Editing a nanobody against Cryptosporidium prefoldin subunit 6

The target, a putative prefoldin subunit 6 (possibly one domain of it): MDFKSLETLTKEFVDTQKKYEQISERHRLLITQQSENDMVFKELEQLESDAVIFKLVGNVMVKQSLEDSKANVSKRLEYIKSELQSISKVSQDLQKTLIEKSSKIEKIQSKAS

The starting nanobody: QVQLQESGGGLVQAGGSLRLSCAASGTIVSKRTVGWYRQAPGKEREFVATITIGGITEYADSVKGRFTISRDNAKNTVYLQMNSLKPEDTAVYYCAVLLSRTLGLWYWGQGTQVTVSS

Predicted structure:
Amino acid sequence: MDFKSLETLTKEFVDTQKKYEQISERHRLLITQQSENDMVFKELEQLESDAVIFKLVGNVMVKQSLEDSKANVSKRLEYIKSELQSISKVSQDLQKTLIEKSSKIEKIQSKAS
Amino acid sequence: QVQLQESGGGLVQAGGSLRLSCAASGTIVSKRTVGWYRQAPGKEREFVATITIGGITEYADSVKGRFTISRDNAKNTVYLQMNSLKPEDTAVYYCAVLLSRTLGLWYWGQGTQVTVSS
């Protein structure tokens, strides 16, 4: 009865905790990427219009216009912003679930003692 | 505005030495990975050497033991000491600054000519 429910809740808690940890790590990575891309965009804005930019693709340097470089970094920043909003909501929902499952587990354990 | 300035190129006899400099206003050179690349007539640009902000260096096999990359962060300058020069080292040498490792973006200098005769 309550022991089977406890086992199920405990497994669900651990699984939810693993998901929260994975999402938290992705969130930290995206914040770092956002900061890096913000810096790159600001530096590109300060370059003269005839600045020569190359992109490393595999082992080959490919010339890229300053205008295209700015556009590509801007699109990447928009993508990162969207992902951060999505992850923030998922993280909050997982946190609520962890608290709810923890409370249920404590009640069952308290009742059994 | 930020500009890269290569200097120190010229004409030299085989077996001779040259020291190239790459400098910029501000801190773009002192706070970033910097590389030297070269392009001979009719050939693609090729890697020569890099130095990280922490001073870790890498060299192309063709220049190992002859070329040394170094940095002076107080002067916002990177150097390429080129010894035992060969005619096949003749090329335009470019300084490049890594803007983004993730995106693979490099900001490129104008280049300095190195010509090794005989």

The site is a target strand, V52 to L56, together with nearby M61, the loop around L47 and E48, and helical residues including V40, E43 and V73. The nanobody's CDR3 runs alongside the strand, with G104, W106 and framework residue W108 making backbone hydrogen bonds to target L56, F54 and V52, respectively.

All structures here are computed, and each statement about binding comes from a prediction rather than a measurement. Nanobody numbering is sequential, not an antibody scheme. Edits are always to the nanobody, and each trial is compared with the best design so far, called the parent sequence.

The first trial is L103F in CDR3, and predicted affinity is about the same. Leucine only grazes target N37, K55, V73 and R76, whereas the larger ring rests against N37, V73 and R76. The closer fit brings no clear gain, so leucine stays.

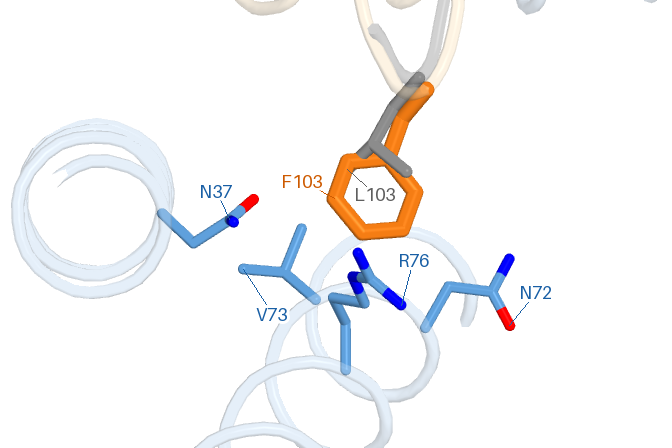
L103F near target N37, N72, V73 and R76, with the old side chain gray, the new one orange and target residues blue. Only one of the repeated predictions is pictured each time, with dashes for its possible hydrogen bonds; a bond that most other predictions lack is treated as absent in the text.

W106L, further along CDR3, also leaves predicted binding essentially unchanged. Like tryptophan, leucine keeps the backbone bond to target F54 and lies against M61, although nanobody Q3 loses its hydrogen bond to target E48. The large ring seems dispensable, but the edit is not kept.

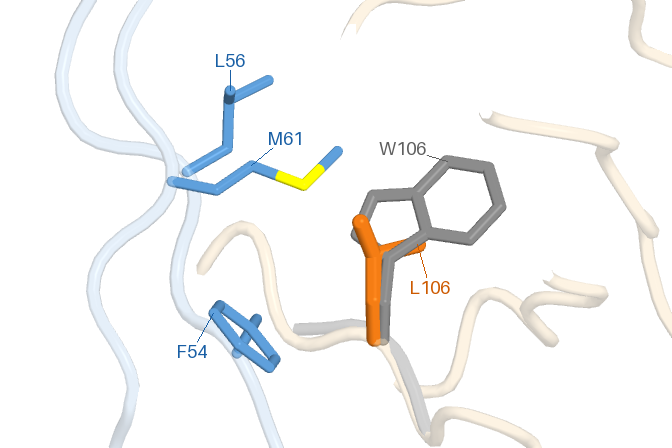
W106L with target F54, L56 and M61.

With W106E, predicted affinity again holds steady. Glutamate preserves both the F54 bond and the M61 contact, while nanobody Y37 and W108 lose touch with M61. Tolerance of a charge suggests that this position works mainly through its backbone. The parent sequence stands.

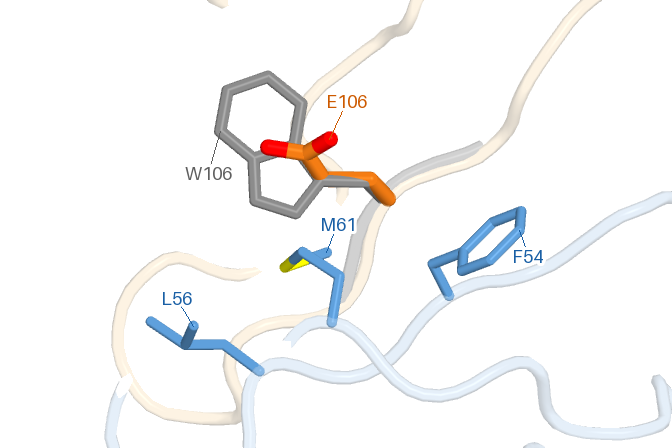
W106E with target F54, L56 and M61.

The CDR3 pair L99N and S100H makes predicted binding much weaker. In the parent sequence, L99 brushes target V40, E43, L44 and I53, and S100 brushes V40. The variant has no reliable modelled placement, so its contacts are unknown. A polar amide may suit this mostly greasy patch poorly, or histidine may crowd it, but the two effects cannot be separated. Both edits are dropped.

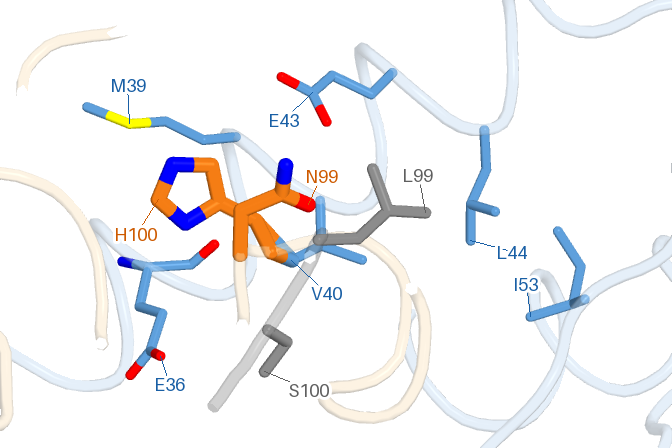
L99N and S100H near target E36, M39, V40, E43, L44 and I53.

G104D is predicted to weaken binding and is set aside. Glycine bonds to the backbone of target L56, and with aspartate the complex cannot be modelled with confidence. One possibility is that a carboxylate sits badly beside hydrophobic L56 and disturbs the strand pairing.

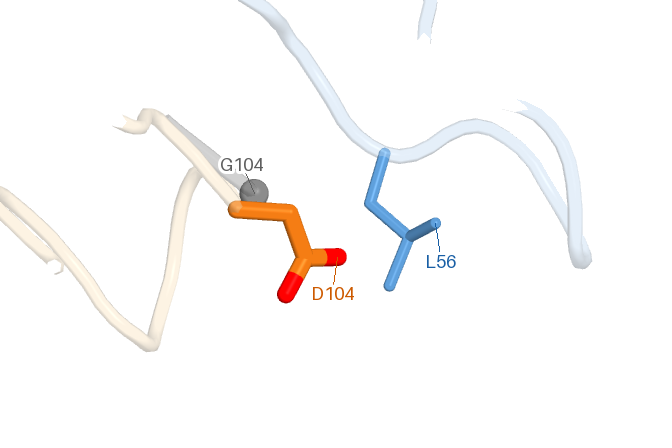
G104D beside target L56.

Next is W106Y, with no real change in predicted affinity. Tyrosine retains the F54 backbone bond and the M61 contact, and the bond from nanobody Q3 to target E48 disappears. Aromatic, aliphatic and acidic side chains all fare alike here, and tryptophan remains.

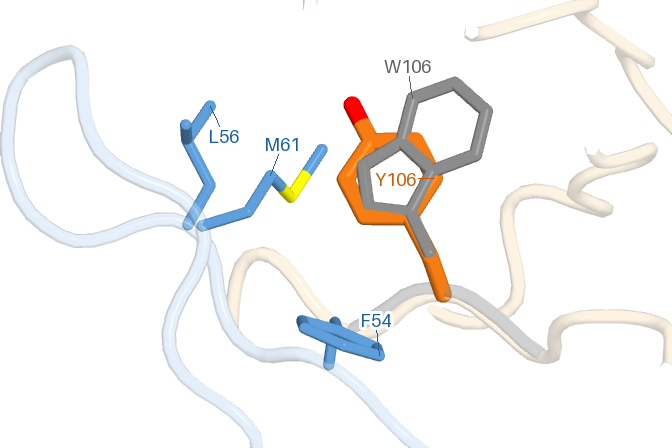
W106Y with target F54, L56 and M61.

Combining S100V with G104R lowers predicted affinity sharply. The original residues provide a light touch on target V40 and the backbone bond to L56, and the variant gives no trustworthy structure to compare. Arginine puts a charge near target K55, while valine adds a branch near V40. Either could be responsible, and neither is kept.

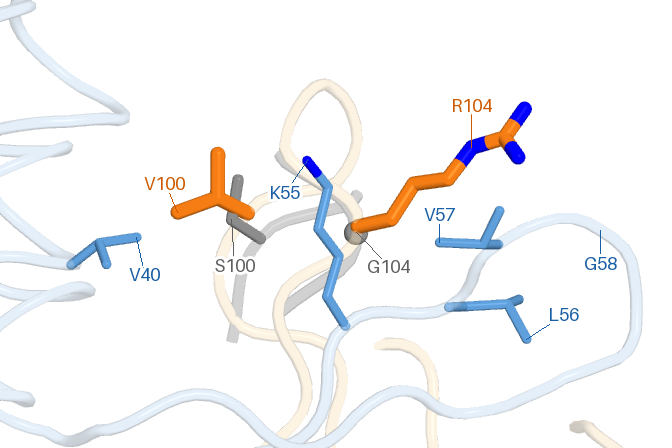
S100V and G104R near target V40, K55, L56, V57 and G58.

For L105N in CDR3, predicted binding is far weaker. Leucine lies against target K55, with V40, I53 and V73 in the vicinity, whereas the asparagine variant has no dependable placement. Lysine has a long hydrocarbon stem that can shelter a leucine, so the loss plausibly reflects putting an amide into nonpolar surroundings. L105 stays.

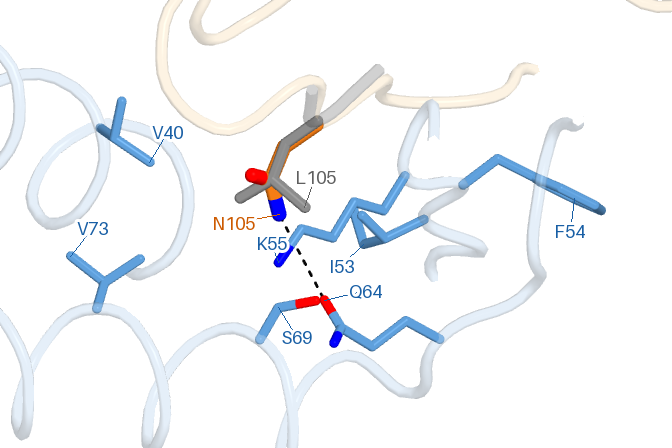
L105N among target V40, I53, F54, K55, Q64, S69 and V73.

When L103F is paired with G104N, predicted affinity decreases. The parent's light contacts at 103 and its bond to target L56 give way to an uncertain model. Since L103F alone is neutral, G104N is the likelier cause, echoing the result with similarly shaped aspartate. The pair is discarded.

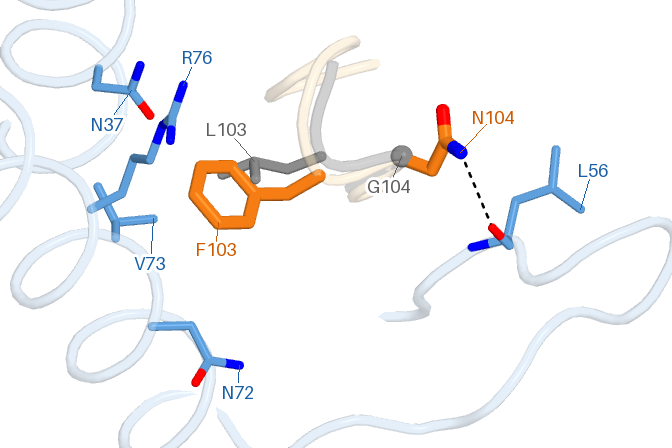
L103F and G104N near target N37, L56, N72, V73 and R76.

L105F is predicted to weaken binding greatly. Leucine's contact with target K55 has no reliable counterpart in the variant. Phenylalanine is also hydrophobic, so taken with L105N this suggests that the position needs the right size and shape as well as a nonpolar side chain. Leucine is retained.

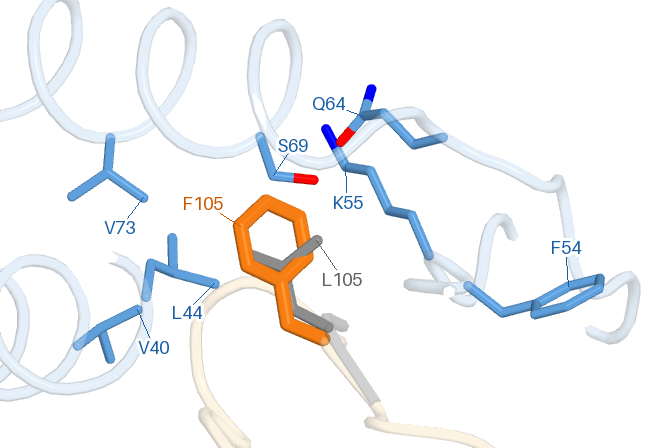
L105F among target V40, L44, F54, K55, Q64, S69 and V73.

With Y107L, at the end of CDR3, predicted affinity increases. Tyrosine touches target L47, A51 and I53, and leucine keeps L47 and I53. Nanobody V2 also comes against L47, while Q3 loses its bond to E48. A wholly nonpolar side chain may suit this hydrophobic patch better, though the contacts alone do not settle why. This becomes the parent sequence.

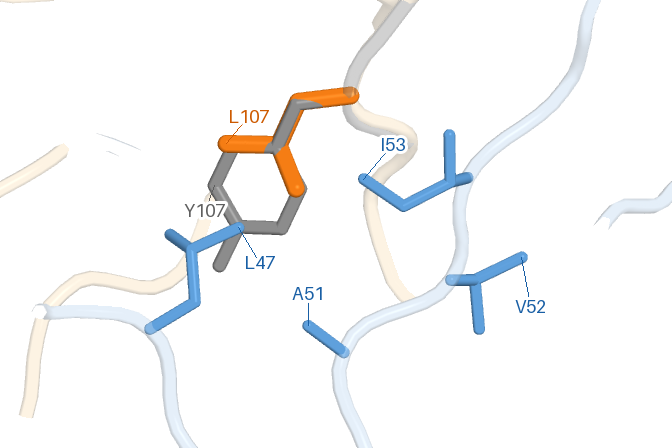
Y107L with target L47, A51, V52 and I53.

L99K makes predicted affinity much lower. Leucine's light contacts with target V40, E43, L44 and I53 are replaced by no credible binding arrangement. Although lysine could in principle pair with E43, the cost of a charge among the hydrophobic residues probably dominates. This fits the earlier loss involving L99N, and L99 stays.

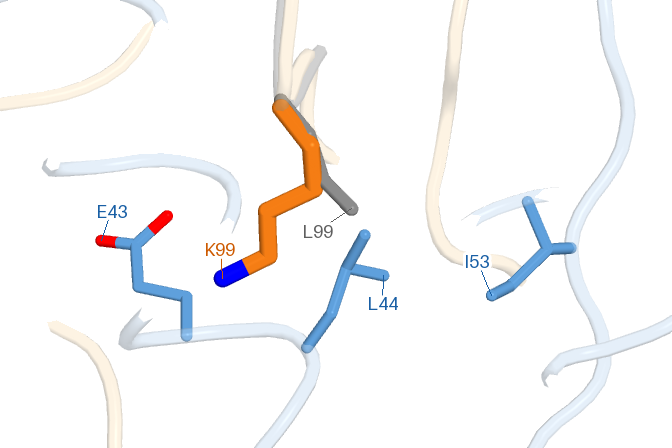
L99K near target E43, L44 and I53.

After G104L, predicted binding is about as strong as before. Leucine keeps the backbone bond to target L56 and adds side-chain contact with it, and nanobody S100 settles against target V40. There is evidently room for a side chain, so the earlier losses at 104 may owe more to polarity than to bulk. With no clear gain, glycine stays.

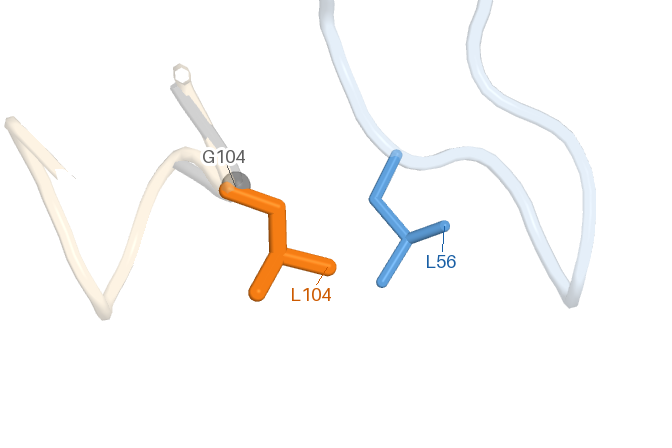
G104L beside target L56.

Predicted affinity decreases steeply with L107S. Leucine covers target L47 and I53, while the serine variant cannot be placed reliably. Serine is probably too small and polar to cover that patch, and the edit is dropped.

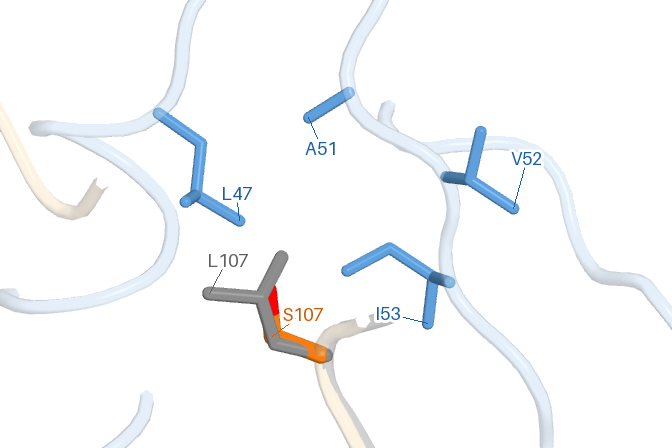
L107S with target L47, A51, V52 and I53.

S100R together with L107V gives much weaker predicted binding. The parent has serine just reaching target V40 and leucine against L47 and I53, and the variant's structure is too uncertain to read. Arginine may crowd the helix, valine may be too short for the patch, or both. Neither edit carries forward.

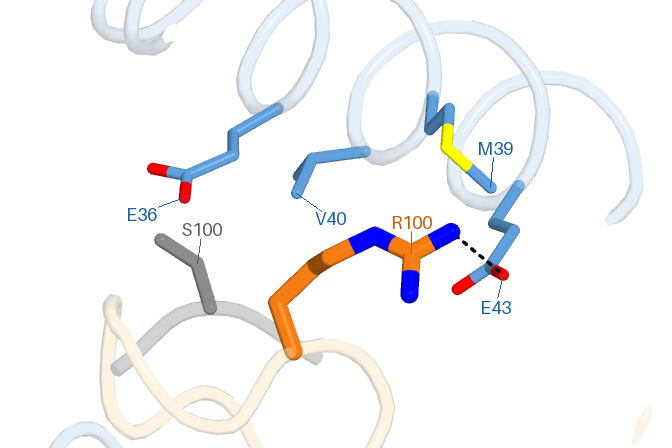
S100R near target E36, M39, V40 and E43.

L103M together with L107W is predicted to strengthen binding. At 103, leucine touches target V73, and flexible methionine reaches N72 as well. At 107, tryptophan keeps the contacts with L47 and I53. Nanobody Q1 takes over from V2 against L47, and nanobody I28 meets target E43. Broader coverage may explain the gain, but neither edit is tested alone. Both enter the parent sequence.

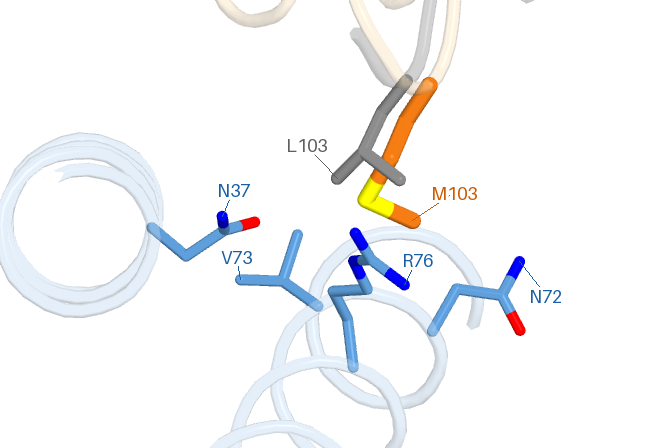
L103M near target N37, N72, V73 and R76.

With R32H in CDR1, predicted affinity is higher. Arginine forms a salt bridge with target E43, whereas histidine hydrogen-bonds to E43 and rests against it. Exposed salt bridges often contribute little, and a compact ring may fit this helix better than a long, mobile side chain. The edit is kept.

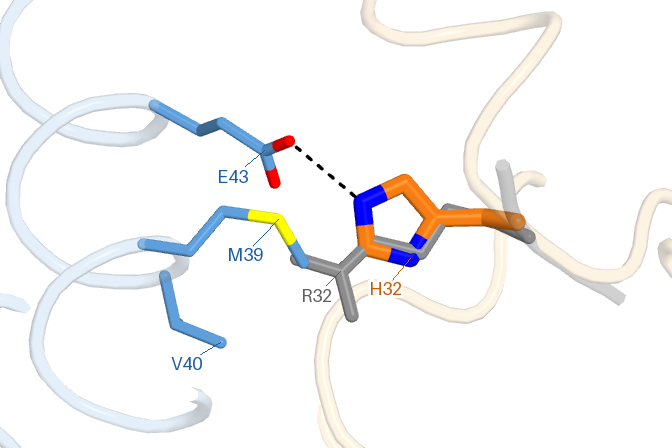
R32H near target M39, V40 and E43.

That last variant is the best overall, carrying R32H, L103M and L107W (originally Y107). Its predicted binding is much stronger than that of the starting nanobody, although confidence in the modelled interface is only moderate.

The final sequence: QVQLQESGGGLVQAGGSLRLSCAASGTIVSKHTVGWYRQAPGKEREFVATITIGGITEYADSVKGRFTISRDNAKNTVYLQMNSLKPEDTAVYYCAVLLSRTMGLWWWGQGTQVTVSS

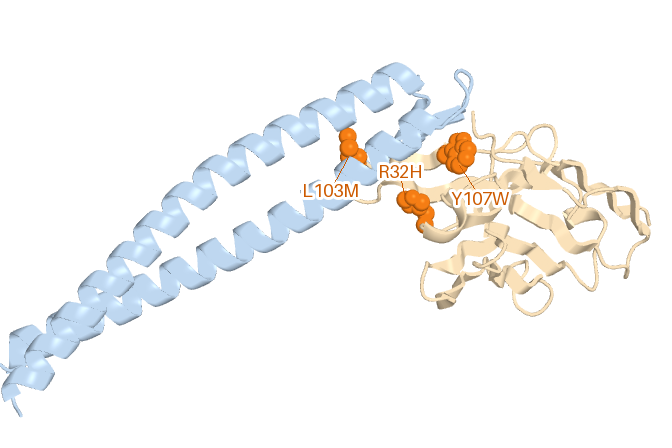
The final complex, with the target pale blue, the nanobody pale orange and side chains that differ from the start as orange spheres.

The predictions favor a binder that pairs with the target's strand, using the backbones of 104, 106 and 108 against target L56, F54 and V52. Position 106 accepts varied side chains, while 104 does best with glycine or leucine. Around that pairing, they favor leucine at 105 against target K55, leucine at 99 near V40 and L44, and a sizeable hydrophobic residue at 107 over L47 and I53. Tryptophan at 107 is supported only alongside methionine at 103, which lies against target N72, V73 and R76. At 32, histidine is preferred to arginine for meeting target E43.

The changes to avoid, on these predictions, are lysine at 99, aspartate and probably asparagine at 104, asparagine or phenylalanine at 105, and serine at 107. Serine is the safest choice at 100, though its larger replacements appear only in paired edits and cannot be blamed individually.